# Designing a minibinder for the PqqA binding protein

This site on the PqqA binding protein from Pseudomonadota poses a mixed chemical problem. Methionine, proline and leucine side chains lie among charged residues and exposed backbone groups, so a binder must cover nonpolar surface while compensating the polar groups that it takes away from water.

Target sequence: MSPEALQAVAPQTIPKIAPMFRLQWEDAQDAHVLLYPEGMVKLGASAGEILKRCNGRLDVAGIIAELKAQYPGADLEADVYRFLEVAYAQGWLRSVG

Starting minibinder, 88 residues: MLKIISYRIYEGERDEYIVFVKASDALKIPEEYLEEEIDGVEVEVAPLKDGGYEYAFYVPIKDGKPKTLSEIFDEVEKVYEKLKERLQ

Predicted complex (target, then binder):
């Protein structure tokens, strides 16, 4: 268990993709991937949509609001928090501020 | 001069080469990582657990003109030298 999991994910948390990681769309994979020095991680559609908004400017409440606007009727809050906790534990994200 | 142990290059969707470099050089960065922009090249630096540094250089592809590997690393080396000067 990594000490980096000490990052509590709250509505006011402002996530940003960490250094050494680059999110991009890969046509050959028909998916977003997260590029890093040792390779790449193929992402599910929801993970890609969340990470696109981890830009150091939106807090988690704002990310959820944007996703709800784009996907009306989706019950997605718990899924977003769960994903962000995993992403922080993997070292993919850091918090601003 | 970078003392490169290994590297990996991707062509990024933002008209750039993404150049990851693992190097044995010991830079003294002021934080647990460094983010800079030098001559239009974004640079990220983080220490490796076993010593040395990991770099990401985001080298623009100007006017859609591809660069050779030699041209990419010439630009990386110039940016690295300017980064070293800035950190003094």
């Amino acid at each position: 268990m990594s000490p980096e999991a000490l990052q509590a994910v709250a509505p006011q948390t402002i996530p940003k993709i960490a250094p050494m990681f680059r999110l991009q769309w890969e046509d050959a994979q028909d998916a977003h991937v997260l590029l890093y020095p040792e390779g790449m991680v193929k992402l599910g559609a929801s993970a890609g949509e969340i990470l696109k908004r981890c830009n150091g400017r939106l807090d988690v409440a704002g990310i959820i609001a944007e996703l709800k606007a784009q996907y009306p009727g989706a019950d997605l809050e718990a899924d977003v928090y769960r994903f962000l906790e995993v992403a922080y534990a993997q070292g993919w994200l850091r918090s601003v501020g | 001069m970078l003392k490169i142990i290994s590297y990996r290059i991707y062509e990024g969707e933002r008209d750039e080469y993404i150049v990851f470099v693992k190097a044995s050089d010991a830079l003294k960065i002021p934080e647990e990582y460094l983010e800079e922009e030098i001559d239009g090249v974004e640079v990220e630096v983080a220490p490796l657990k076993d010593g040395g540094y990991e770099y990401a250089f985001y080298v623009p592809i100007k006017d859609g003109k591809p660069k050779t590997l030699s041209e990419i690393f010439d630009e990386v080396e110039k940016v690295y030298e300017k980064l070293k000067e800035r950190l003094q």

All structures and effects described here come from computation, not experiment. Each mutant is built on and compared with the template, meaning the best design so far, and substitutions are always in the binder.

## The nonpolar patch and its flanking loops

What happens with F to M at position 20 and Y to E at position 33? The pair is predicted to impair binding severely. In the template, F20 on strand 2 lies against the target's M20, L35, Y36 and P37, while loop residue Y33 touches target P19 and hydrogen-bonds to target R94. The mutant cannot be placed reliably on the target. Losing both rings plausibly removes important packing, but their effects cannot be separated.

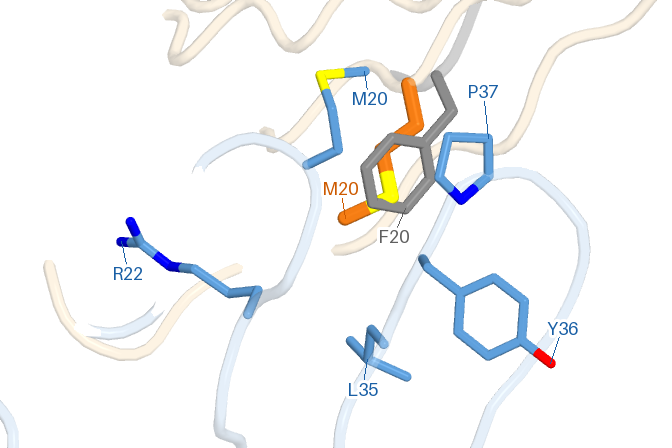
F to M at position 20, with the old side chain in gray, the new one in orange, and target M20, L35, Y36 and P37 in blue. Only one of the repeated predictions is pictured each time, with dashes for its possible hydrogen bonds; a bond that most other predictions lack is treated as absent in the text.

How does the binder respond to E to P at position 13 with Y to H at position 33? The predicted loss is large, and the bound arrangement becomes uncertain. Binder E13 normally hydrogen-bonds to target Q24 through its own backbone, and also to the backbone of target W25. Proline lacks an amide hydrogen and may distort this loop, while histidine offers target P19 and R94 a smaller, more polar ring. Either could be responsible.

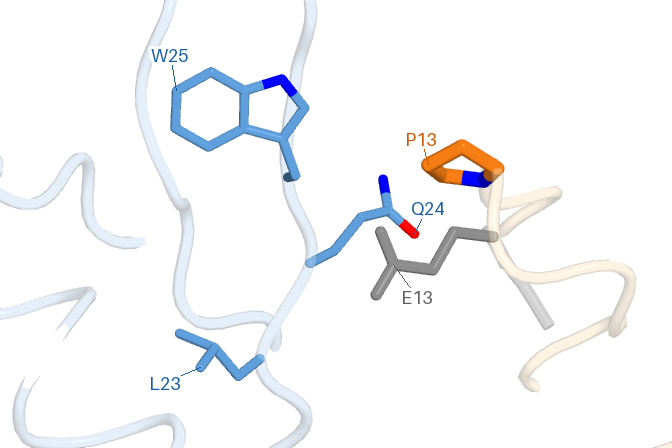
E to P at position 13, beside target L23, Q24 and W25.

What comes of Y to F at position 10 and E to K at position 54? Predicted affinity is about the same, so the template stays. Binder F10 still meets target L35 but lacks the hydroxyl to bond with the backbone of target G39. Binder K54 removes a negative charge near target E38 and keeps contact with target M20, though not P37. Elsewhere, binder E11 gains a backbone hydrogen bond to target Q24, and binder E44 reaches target M20. These gains and losses may cancel.

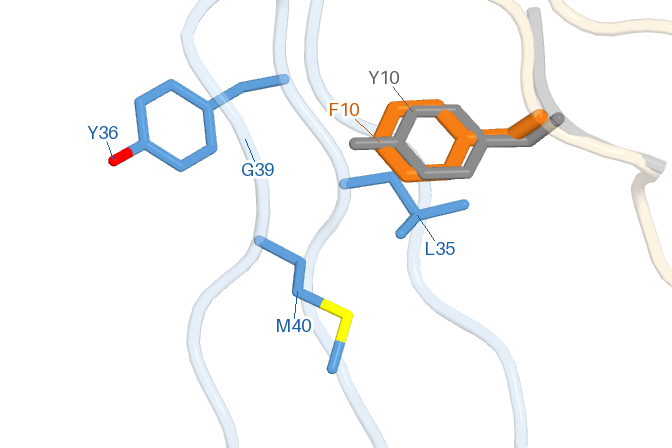
Y to F at position 10, near target L35, Y36, G39 and M40.

## Around the target's R22 and its 36–39 loop

What is the effect of E to D at both positions 13 and 16? This mutant is predicted to improve binding and becomes the template. Binder D13 keeps the hydrogen bonds to target Q24 and W25 and adds a salt bridge to target R22, while D16 preserves the bridge that E16 makes to that arginine. Binder E42 gives up its own bridge to R22, and binder E11 gains a backbone hydrogen bond to target Q24. The shorter acids appear to fit more closely around the arginine.

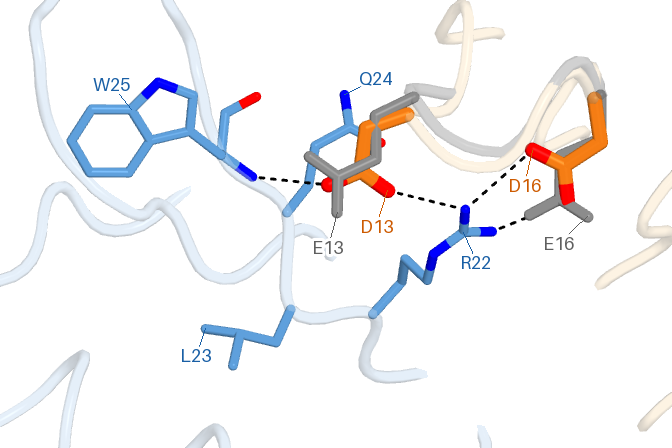
E to D at positions 13 and 16, with target R22, Q24 and W25.

How do R to Y at position 8 and Y to V at position 10 fare? They are predicted to destabilize the complex greatly. On strand 1 of the template, R8 hydrogen-bonds to the backbone of target P37 and E38, and Y10 to that of target G39. Tyrosine cannot reproduce arginine's spread of donors, and a valine side chain has none. The grip on this target loop probably suffers, though the mutant gives no dependable structure to inspect.

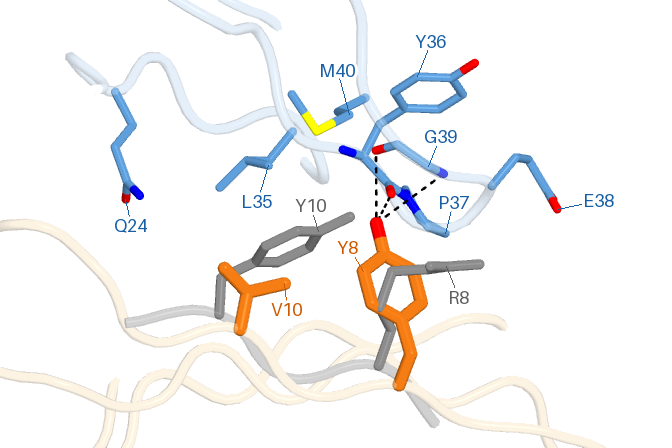
R to Y at position 8 and Y to V at position 10, facing target L35 through M40.

What about Y to L at position 10 with E to L at position 54? Predicted binding is essentially unchanged, and neither substitution is kept. Binder L10 holds on to target L35 without the bond to G39, while L54 covers target M20 and P37 without a charge beside E38. Binder R8 picks up hydrogen bonds to the backbone of target Y36 and G39, perhaps making up for the missing hydroxyl, but binder K22 loses a salt bridge to target E38.

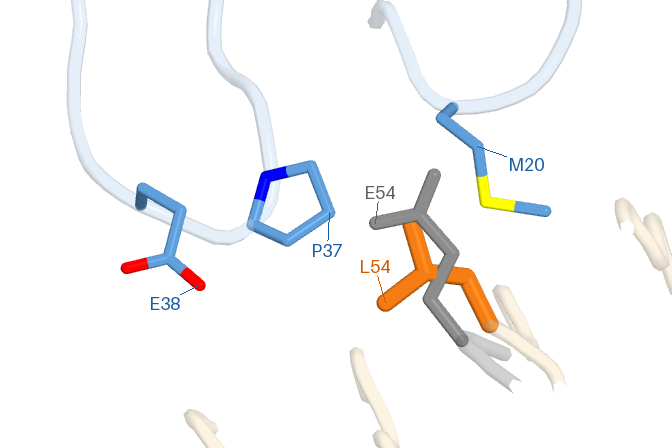
E to L at position 54, near target M20, P37 and E38.

What follows from R to D at position 14 and I to Y at position 18? Predicted affinity falls sharply. Binder R14 and I18 both rest against target R22 in the template, R14 despite their like charges. An acid there looks attractive on charge alone, yet the mutant has no well-defined binding mode. R14 may supply useful packing, or the bulkier tyrosine may crowd the target arginine.

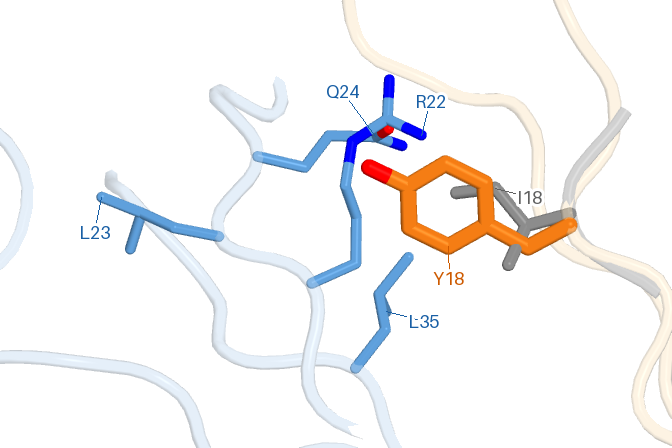
I to Y at position 18, laid onto the template's pose, with target R22, L23, Q24 and L35.

What do I to V at position 38 and E to H at position 54 do? They bring a predicted gain, and both enter the template. Binder position 38 has no lasting contact with the target before or after. Binder H54 touches target M20 and P37 as glutamate does, without the negative charge near target E38. Binder A46 and A56 now meet target M20, although the bridge from binder K22 to target E38 disappears. Closer seating around the methionine may explain the result. Charge relief alone is a doubtful explanation, since the lysine and leucine mutants also provide it.

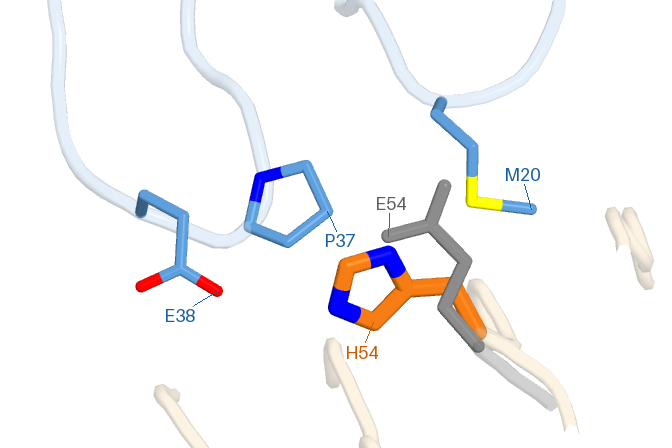
E to H at position 54, beside target M20, P37 and E38.

## The sheet facing target P19, M20 and P37

How does R to K at position 8 combine with A to F at position 56? The result is a large predicted loss, with no trustworthy placement of the binder. Lysine keeps the charge of binder R8 but not the guanidinium group suited to the backbone of target P37 and E38. Binder A56 already touches target M20, so a phenyl ring may not fit. The damage could come from either site.

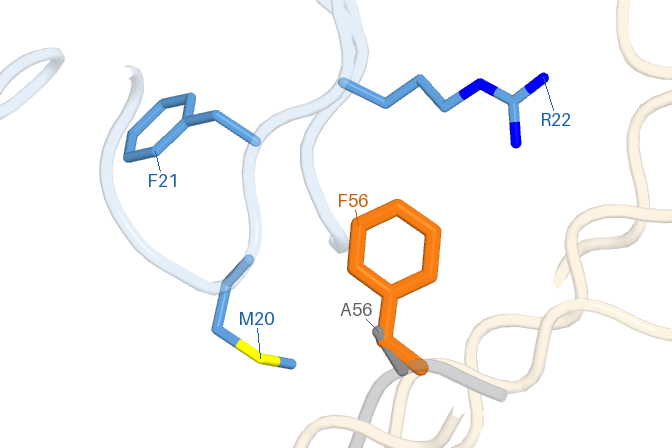
A to F at position 56, next to target M20, F21 and R22.

What changes with Y to F at position 33 and V to A at position 45? Predicted affinity holds about level, and the template is retained. Binder F33 still lies against target P19 and R94, without the hydrogen bond to R94, and position 45 only grazes target M20 in either form. Binder E35 loses a salt bridge to target K16, and binder A46 parts from target M20. The tyrosine hydroxyl seems dispensable.

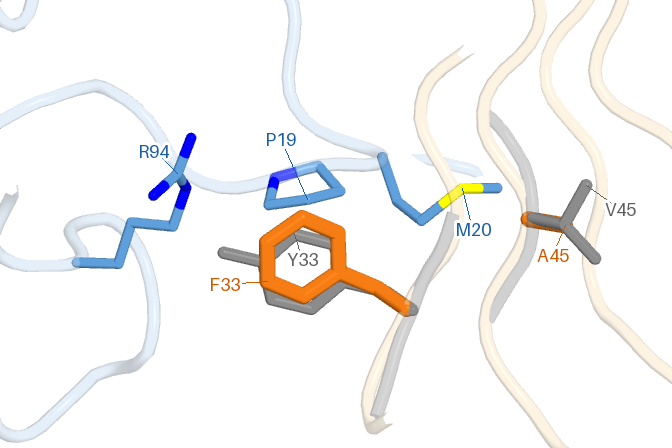
Y to F at position 33 and V to A at position 45, with target P19, M20 and R94.

Where do R to Q at position 8 and E to D at position 35 lead? Together they are predicted to impair binding. Binder Q8 merely brushes target P37, without arginine's hydrogen bonds, and binder Y10 loses its bond to target G39. Binder E35 forms salt bridges with target K16 and R94 and touches P19, whereas D35 scarcely reaches K16. Both new side chains are probably too short for their partners.

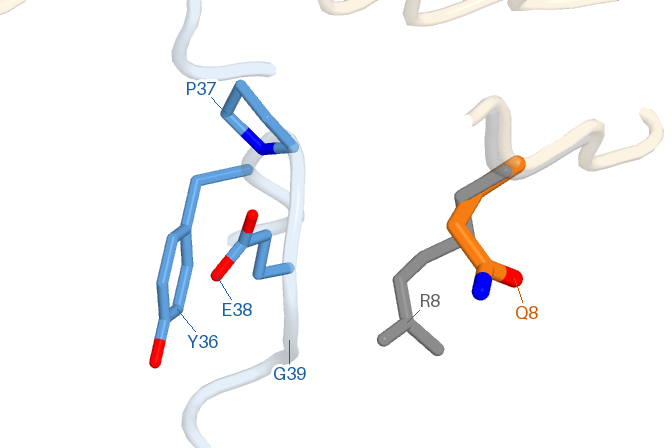
R to Q at position 8, facing target Y36 through G39.

And R to A at position 8 with Y to R at position 33? Here predicted affinity falls steeply. Binder A8 makes no sustained contact with the target loop, and the bond from binder Y10 to target G39 is again lost, suggesting that R8 helps hold strand 1 in place. Binder R33 keeps contact with target P19 but leaves R94, possibly through charge repulsion.

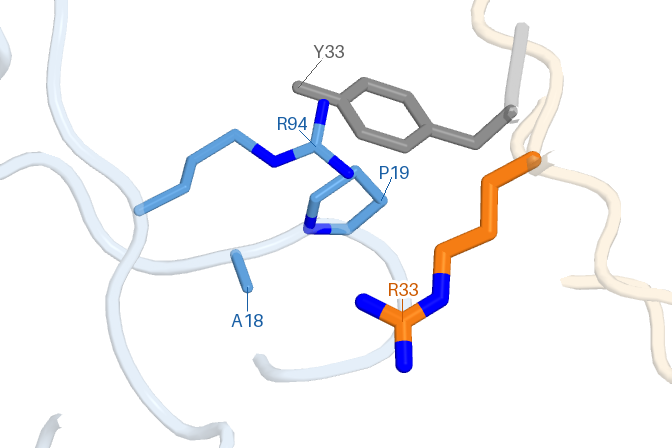
Y to R at position 33, near target A18, P19 and R94.

What results from F to V at position 20 and E to I at position 44? The mutant is predicted to destabilize the complex severely, and its position on the target is unresolved. Valine is likely too small to span target M20, L35, Y36 and P37 as binder F20 does. Binder E44 touches target P19 and hydrogen-bonds to the backbone of target M20, a bond that an isoleucine side chain cannot make.

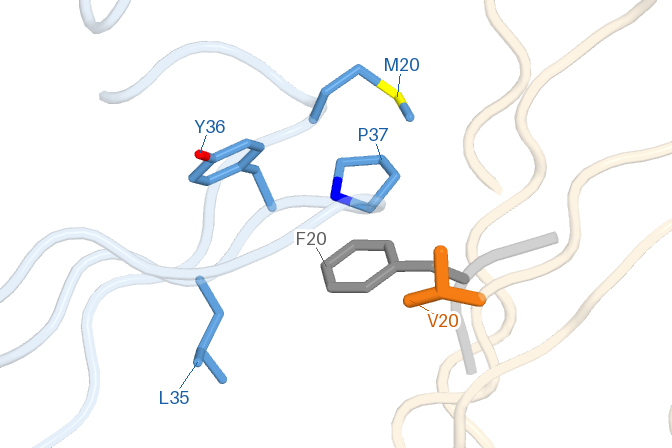
F to V at position 20, with target M20, L35, Y36 and P37.

How does Y to F at position 33 behave alongside A to V at position 46? Predicted affinity rises, and this mutant becomes the template. Binder F33 again keeps its contacts with target P19 and R94 but drops the hydrogen bond. Binder V46 reaches target P19 as well as M20, where alanine meets only M20. Because F33 brings no gain when paired with A45, the added nonpolar surface of V46 is the likelier cause, though it is not tested alone.

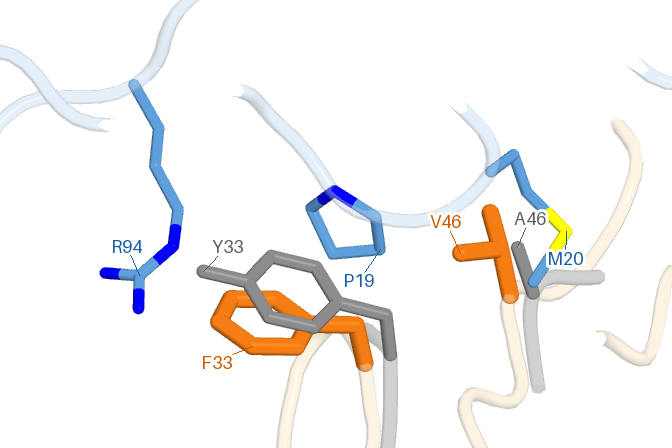
Y to F at position 33 and A to V at position 46, with target P19, M20 and R94.

## The binder's first strand and its neighbors

What happens with I to L at position 9 and Y to M at position 53? A large loss is predicted, and no reliable complex emerges. Neither binder I9 nor Y53 has a persistent contact with the target, so the contacts do not explain this result. An effect on the binder's own fold is possible.

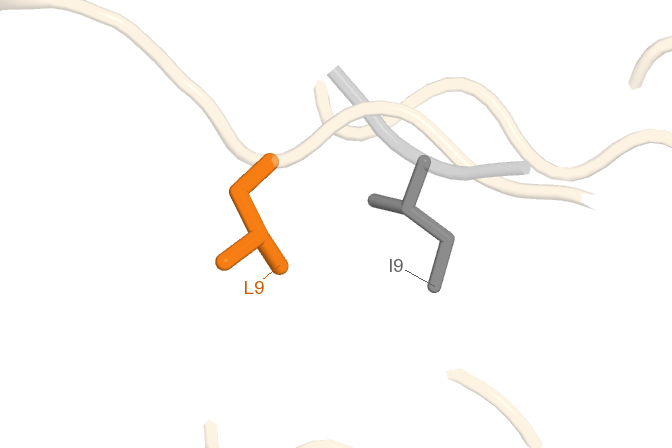
I to L at position 9, laid onto the template's pose, with no target residue near enough to draw.

How do Y to I at position 10 and D to W at position 16 affect the complex? They are predicted to impair binding greatly. Binder I10 keeps contact with target L35 but loses the bond to G39, and binder W16 leans on target R22 in place of a salt bridge. Binder D13 also loses its links to target R22 and W25, and binder E11 its bond to target Q24, although binder R8 gains contacts with target Y36 and G39. Since the F10 and L10 mutants tolerate losing the hydroxyl, disruption around target R22 is the likelier cause, but isoleucine may contribute.

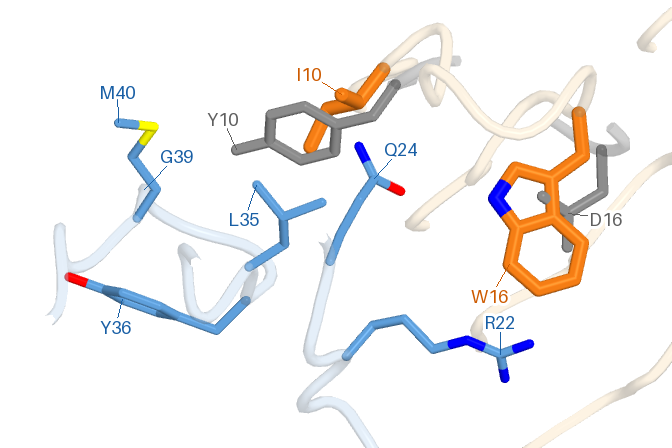
Y to I at position 10 and D to W at position 16, with target R22, Q24, L35 and G39.

## The whole interface

The best design carries E to D at positions 13 and 16, Y to F at position 33, I to V at position 38, A to V at position 46 and E to H at position 54. Its interface is modelled with confidence, and it is predicted to bind far better than the starting design.

Final sequence: MLKIISYRIYEGDRDDYIVFVKASDALKIPEEFLEEEVDGVEVEVVPLKDGGYHYAFYVPIKDGKPKTLSEIFDEVEKVYEKLKERLQ

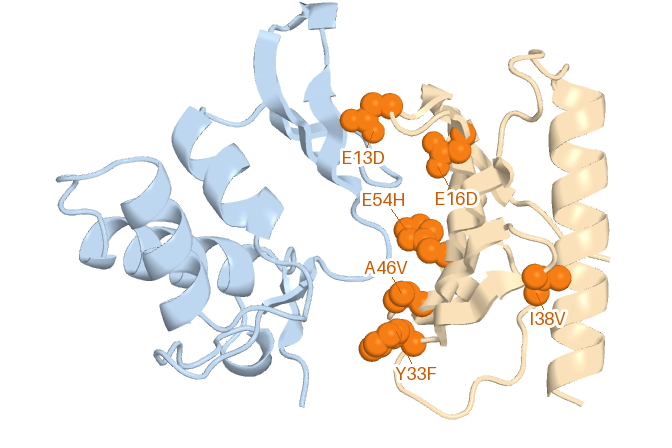
The final complex, with the target in pale blue, the binder in pale orange and the side chains that differ from the start as orange spheres.

The predictions favor a binder that covers the target's P19, M20, L35 and P37 with well-sized side chains: aromatic rings at binder positions 20 and 33, valine at 46, alanine at 56 and histidine at 54. Around that patch, they favor short acids at binder positions 13 and 16 for target R22, and the longer glutamate at 35 for target K16 and R94. Binder R8, Y10 and E44 supply hydrogen bonds to the target backbone, although phenylalanine and leucine also appear tolerable at position 10.

Because the substitutions come in pairs, the warnings are tentative. The predictions argue against replacing binder R8 or F20, putting a charge at position 33 or proline at 13, shortening E35, and adding bulky rings at 16, 18 or 56. They also favor leaving binder I9 and Y53 alone, even though neither makes steady contact with the target.